The target is an HTH domain-containing protein from Clostridium.

Target sequence: MGRFLLTREDIEKLEKNKYVAKASETTITYTFEFKRLFIDEYIAGKPARKIFAENGFDIAMIGIKRVEESAARWEKAYDKGGILALDKATRTPRYRNVNR

Starting antibody Fv, numbered sequentially along each chain: VH: EVKLEESGGGLVQPGGSMKLSCVASGFTLINKPMNWVRQSPEKGLEWVAEIKNSEHRGGTHYAESVKGRFTISRDDSKSSVYLQMNNLRPEDTGIYYCTRRRDSTLAYWGQGTLVTVSA VL: DIVLTQSPASLAVSLGQRATISCRASESLLEYGQYALNWFQQKPGQPPKLLIYSGSHLESGVPARFSGSGSGTDFSLNIHPMEEDDIAMYFCQQDLDFPWTFGGGTKLEIK

This is the structural model for those sequences.
Amino acid sequence: MGRFLLTREDIEKLEKNKYVAKASETTITYTFEFKRLFIDEYIAGKPARKIFAENGFDIAMIGIKRVEESAARWEKAYDKGGILALDKATRTPRYRNVNR
Amino acid sequence: EVKLEESGGGLVQPGGSMKLSCVASGFTLINKPMNWVRQSPEKGLEWVAEIKNSEHRGGTHYAESVKGRFTISRDDSKSSVYLQMNNLRPEDTGIYYCTRRRDSTLAYWGQGTLVTVSA
Amino acid sequence: DIVLTQSPASLAVSLGQRATISCRASESLLEYGQYALNWFQQKPGQPPKLLIYSGSHLESGVPARFSGSGSGTDFSLNIHPMEEDDIAMYFCQQDLDFPWTFGGGTKLEIK
């Protein structure tokens, strides 16, 4: 039941994945591109485990709890603020002149 | 709190039609696939149909037993999902539940509405 | 279609004892290290209520006396200790592939 820690070898493997911006013992930071891909397929009904596995993630390594927590967090963000809420790098003040 | 409320059930003769409604609250319906599942003593629980959000590929899916007769639809502005049932048969009799998935799991269910198809 | 066979169809268990309900799938429900098997409780006049998801994960708000186990094609729901509130129908359900299918149900009663 405790937190699932990533080994040095796990981190090295994760950082080779184009959808991983960086990884540490406790945290995986995903790219905006992956979050966008994820939410599109997820709200269409594809299971989170399948989306992660098909995009190069080993569920046994990262743990299903991590997948579930990411899915919940990104879905909640999407529900509140759409696709742009998934990426802090593109976050802008809430003005109406957002590109497109 | 997620709530799903079905309505529109009742008695109908074989060959007839009926439209079920499901009003959703407590979540952002427009972003969610929605489902109908039915239950009868003879067949137990049976998944019937799923509708994806309006912006998504795949659209709708149906159990083989209802293809061509049932149509699932949504009106996100009214927070509602519908099941149009045509050419009804006695074996369509049952309690119809509106359901929503969490991930792939049918975690949220309405109270159901009874449909009776009988001469 | 994936067929789920529940056993027994009916079960009577004394208060405080263990109830065990089995579900067998016609094919493996393993996908990416997870089992696509859920358990539901249904009381008279109520919709099904989710108890266990992904084979063994307890749904929030469900008492710890409920547990799920199994692998591949063979799964079990355990209730220990049995309480009066647990008198209900129980269903397994697979969410591996469309069409989603359910087991035939198990009626659980107090002996």

Nothing here comes from a binding experiment: every structure and effect is a prediction.

The first candidate pairs heavy-chain S104A with light-chain Y53F, and its predicted affinity sinks below that of the starting design. Heavy-chain S104, in CDR-H3, rests against target P47, while light-chain Y53, in the framework, grazes target E68. Each change removes a hydroxyl group. The new complex cannot be placed reliably, so the role of either hydroxyl stays open, and the starting design is kept.

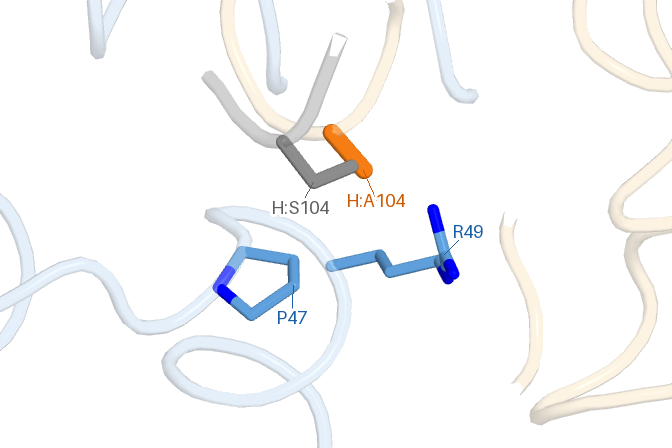
Heavy-chain S104A near target P47 and R49, with the old side chain gray, the new one orange and target residues blue. The close-ups each come from a single predicted structure, whose polar contacts are dashed; the text counts only contacts that most of the models share.

For this binder, light-chain Y32L together with light-chain L96P is predicted to hinder binding severely. Y32, in CDR-L1, lies against target K50 and A53, and L96, in CDR-L3, just reaches target R49. Leucine offers less flat surface than tyrosine, and proline restricts the backbone. Either could matter, but no dependable pose emerges, and both are dropped.

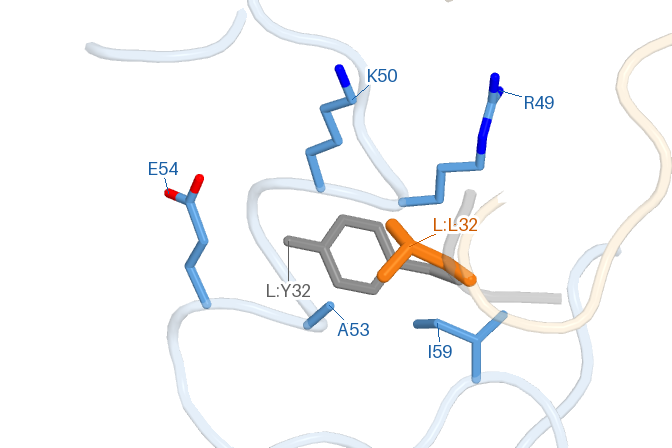
Light-chain Y32L near target R49, K50, A53, E54 and I59.

My guess from the modelling is that light-chain Q34V strengthens binding. This CDR-L1 position touches target R49 and I64 both before and after. With the partners unchanged, the likely explanation is chemistry: a compact, nonpolar valine suits isoleucine and the hydrocarbon stem of arginine better than a flexible, polar glutamine does. This candidate becomes the best design so far.

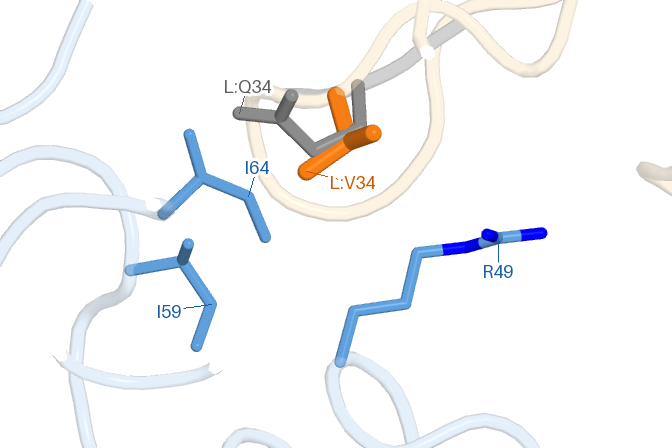
Light-chain Q34V near target R49, I59 and I64.

The candidate with heavy-chain N53Y and heavy-chain D103F is a much weaker predicted binder than the best design so far. N53, in CDR-H2, only skims target I43. D103, in CDR-H3, sits against target Y42, hydrogen-bonds to it through its own backbone, and also bonds to the backbone of target A48. A phenylalanine side chain cannot form that last bond, although the resulting pose is too uncertain to assign blame. Neither change is kept.

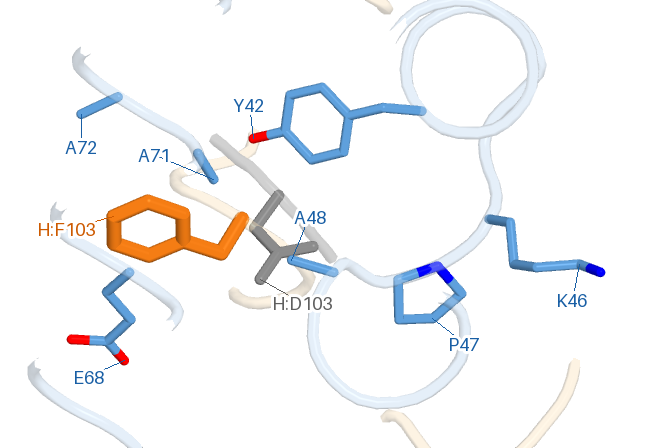
Heavy-chain D103F near target Y42, P47, A48 and E68.

With heavy-chain K32Y, computed engagement with the target fades sharply. The CDR-H1 lysine forms salt bridges with target E75 and D79. Tyrosine touches both, reaches target I43 and hydrogen-bonds to E75, while heavy-chain T28 gains hydrogen bonds to D79. These additions apparently cannot replace a positive charge facing an acidic patch, so lysine stays.

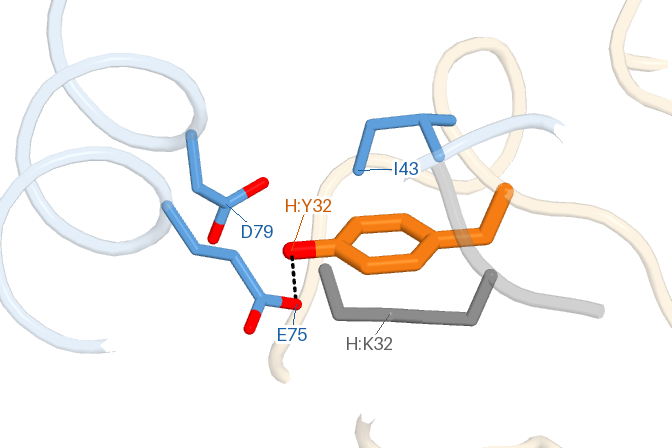
Heavy-chain K32Y near target I43, E75 and D79.

The heavy-chain R57K candidate's affinity probably stays level with the best design so far. Neither residue makes lasting contact with the target from this CDR-H2 position, and the charge is conserved, which fits the lack of effect. The change is not adopted.

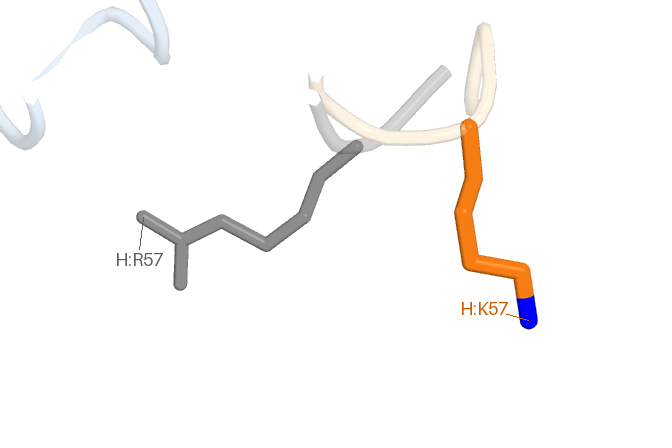
Heavy-chain R57K, with the old binder overlaid on the new pose and no target residue close enough to draw.

Heavy-chain K32Q is expected to hinder binding greatly. Glutamine is long and polar, but being neutral it cannot form lysine's salt bridges to target E75 and D79. No trustworthy pose results, yet two quite different neutral replacements now suggest that the charge matters. Lysine is retained.

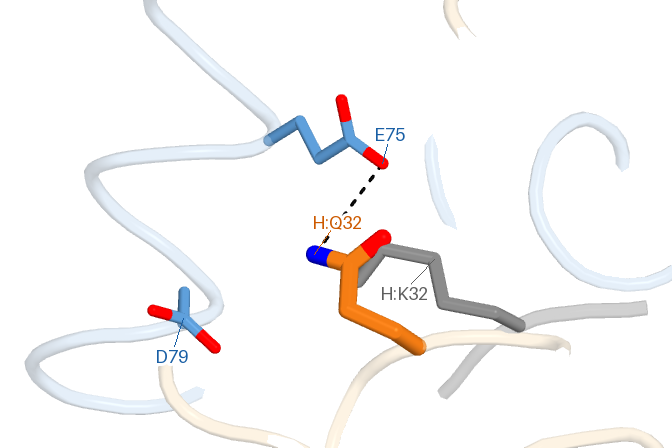
Heavy-chain K32Q near target E75 and D79.

Combining heavy-chain S104T with light-chain H57Y is predicted to strengthen binding. Threonine keeps serine's contact with target P47 but loses the hydrogen bond to target R49 that serine makes in the best design so far. In CDR-L2, histidine only brushes target I64 and K65, whereas the larger tyrosine settles against both. Light-chain Y32 also picks up contact with R49. Fuller packing plausibly explains the gain, though the two changes cannot be credited separately. Both are carried forward.

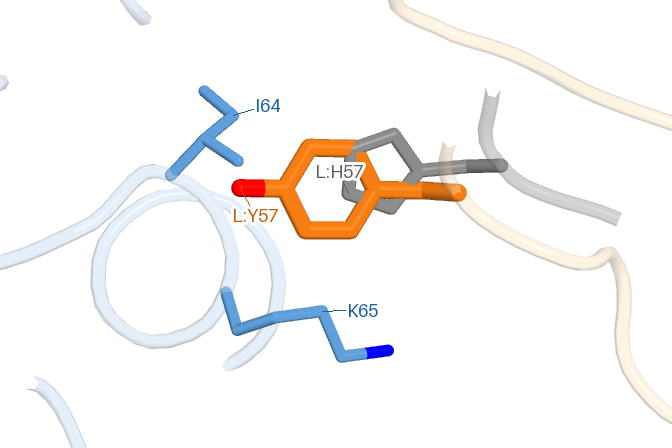
Light-chain H57Y near target I64 and K65.

The candidate with heavy-chain T28R and light-chain Y53H is about equal to the best design so far in modelled binding. In CDR-H1, arginine trades threonine's contact with target D79 for a hydrogen bond to its backbone, without forming a salt bridge. Light-chain Y53 by now hydrogen-bonds to target K65 and E68, and histidine keeps only E68 as a partner. The effects may be small or may cancel, and the pair is set aside.

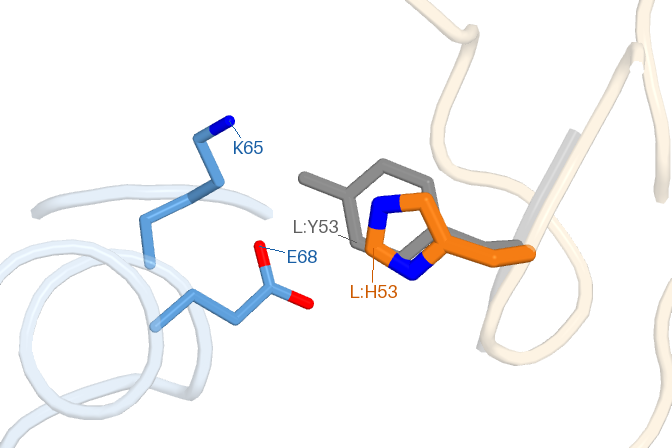
Light-chain Y53H near target K65 and E68.

With light-chain L96Q, predicted engagement with the target fades. Leucine and glutamine alike make only glancing contact with target R49, so the contacts do not explain the loss. Leucine may help support CDR-L3, and it stays.

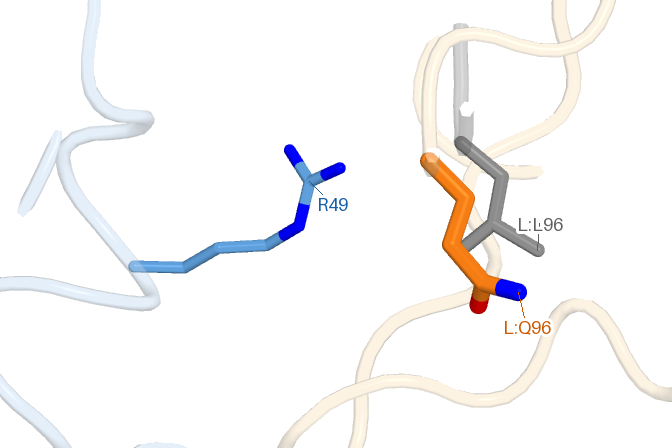
Light-chain L96Q near target R49.

The heavy-chain N53L candidate's affinity probably holds level with the best design so far. Although nonpolar, leucine comes no closer to engaging target I43 than asparagine does. Nearby, heavy-chain N31 gains contact with I43 but leaves target Y78 and D79, and heavy-chain T28 also leaves D79. This rearrangement appears to be an even trade and is not kept.

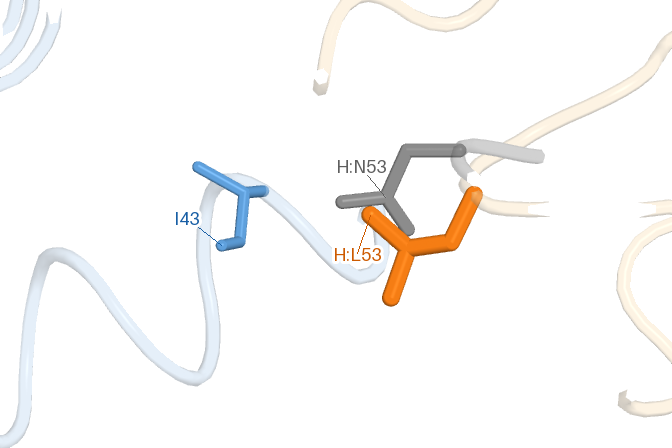
Heavy-chain N53L near target I43.

Heavy-chain H56W with heavy-chain R101S is computed to hinder binding badly. H56, in CDR-H2, lies against target I43 and A44, while R101, in CDR-H3, touches target G45 and hydrogen-bonds to its backbone. Neither replacement holds a stable contact, perhaps because tryptophan is too bulky and serine too short. Light-chain Y57 also loses target K65, and heavy-chain N31 its bond to target D79. Gains elsewhere, including a salt bridge from heavy-chain R102 to target E68, evidently do not compensate. Both changes are discarded.

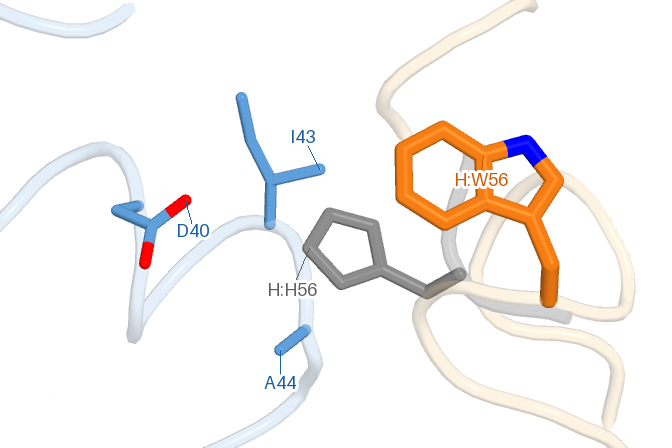
Heavy-chain H56W near target D40, I43 and A44.

My guess from the prediction is that light-chain Y32R greatly weakens binding. The tyrosine lies against target R49, K50 and A53, and arginine would bring positive charge beside two basic residues. The new pose is unresolved, but the loss here and in the candidate containing Y32L is consistent with a need for the aromatic ring. Tyrosine remains.

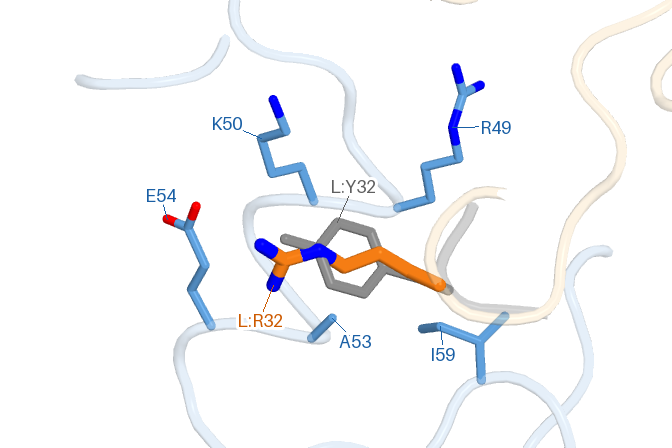
Light-chain Y32R near target R49, K50, A53, E54 and I59.

The candidate with heavy-chain N53M and heavy-chain D103Y is a far weaker predicted binder than the best design so far. N53 has only marginal contact with target I43, whereas D103 hydrogen-bonds to target Y42 and the A48 backbone. The complex again has no reliable placement. Since position 53 tolerates leucine, the large ring at 103 is the likelier cause, though it is never tested alone. Neither change is retained.

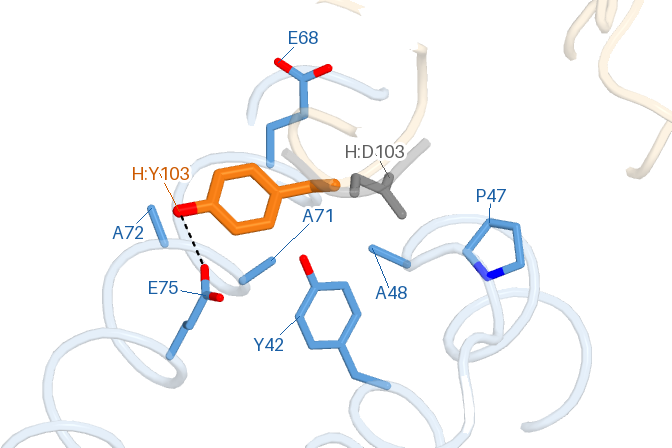
Heavy-chain D103Y near target Y42, P47, A48 and E68.

With heavy-chain P33L, engagement with the target likely intensifies. The CDR-H1 proline only grazes target I43 and G45, while leucine reaches out to sit against G45, where the lack of a side chain leaves room for close approach. Heavy-chain N31 gains target I43 and heavy-chain K52 gains target A44, as N31 lets go of target Y78 and D79 and heavy-chain T28 of D79. A similar N31 shift accompanies N53L without benefit, so the snugger fit around A44 and G45 is the more plausible explanation. This becomes the best design so far.

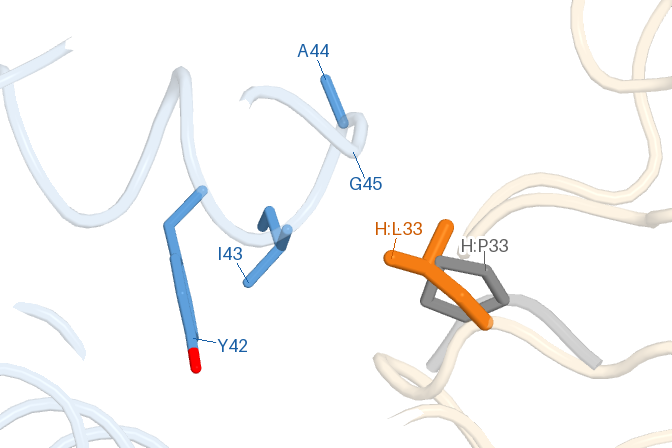
Heavy-chain P33L near target Y42, I43, A44 and G45.

When heavy-chain K32Y is tried on this background, predicted affinity sinks below the best design so far. Tyrosine again exchanges the salt bridges to target E75 and D79 for contact with both and a hydrogen bond to E75. Heavy-chain T28 gains hydrogen bonds to D79, and heavy-chain N31 loses target I43. The penalty is milder than before but still points to the missing charge, and lysine stays.

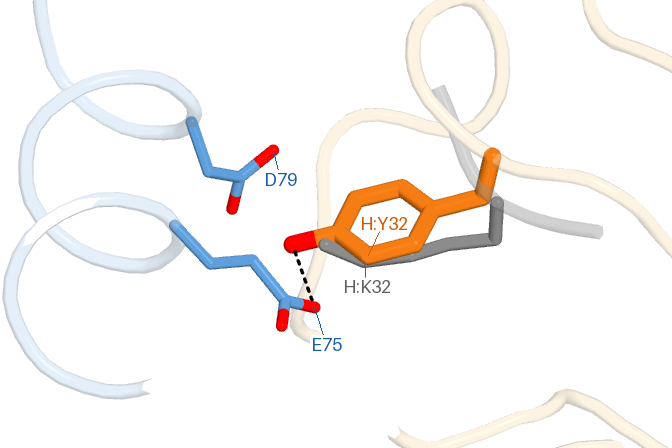
Heavy-chain K32Y near target E75 and D79.

The best design overall carries heavy-chain P33L and S104T with light-chain Q34V and H57Y. It is predicted to bind far better than the starting design, with a confidently modelled interface.

Final sequence: VH: EVKLEESGGGLVQPGGSMKLSCVASGFTLINKLMNWVRQSPEKGLEWVAEIKNSEHRGGTHYAESVKGRFTISRDDSKSSVYLQMNNLRPEDTGIYYCTRRRDTTLAYWGQGTLVTVSA VL: DIVLTQSPASLAVSLGQRATISCRASESLLEYGVYALNWFQQKPGQPPKLLIYSGSYLESGVPARFSGSGSGTDFSLNIHPMEEDDIAMYFCQQDLDFPWTFGGGTKLEIK

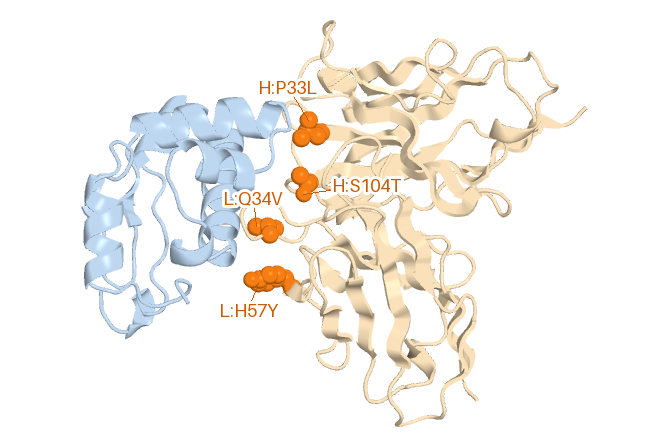
The final complex, with the target pale blue, the binder pale orange and side chains that differ from the start as orange spheres.

For this target, the predictions favor a positive charge facing its E75 and D79, supplied by heavy-chain K32, and an acidic partner for its R49, supplied by light-chain E31. The target's stretch from Y42 to A48 offers backbone hydrogen bonds, which heavy-chain K52, R101 and D103 take up. Close packing is favored too: heavy-chain L33 at target G45, heavy-chain T104 at target P47, and a small nonpolar light-chain V34 at target R49 and I64. Light-chain tyrosines complete the interface, with Y32 against target K50 and A53, Y57 against target I64 and K65, and Y53 hydrogen-bonding to target K65 and E68.

The predictions argue against neutralizing heavy-chain K32, even in return for new hydrogen bonds, and against putting arginine at light-chain 32 or glutamine at light-chain 96. Less certainly, since these changes come in pairs, they also disfavor large rings at heavy-chain 103 and 56 and a short side chain at heavy-chain 101.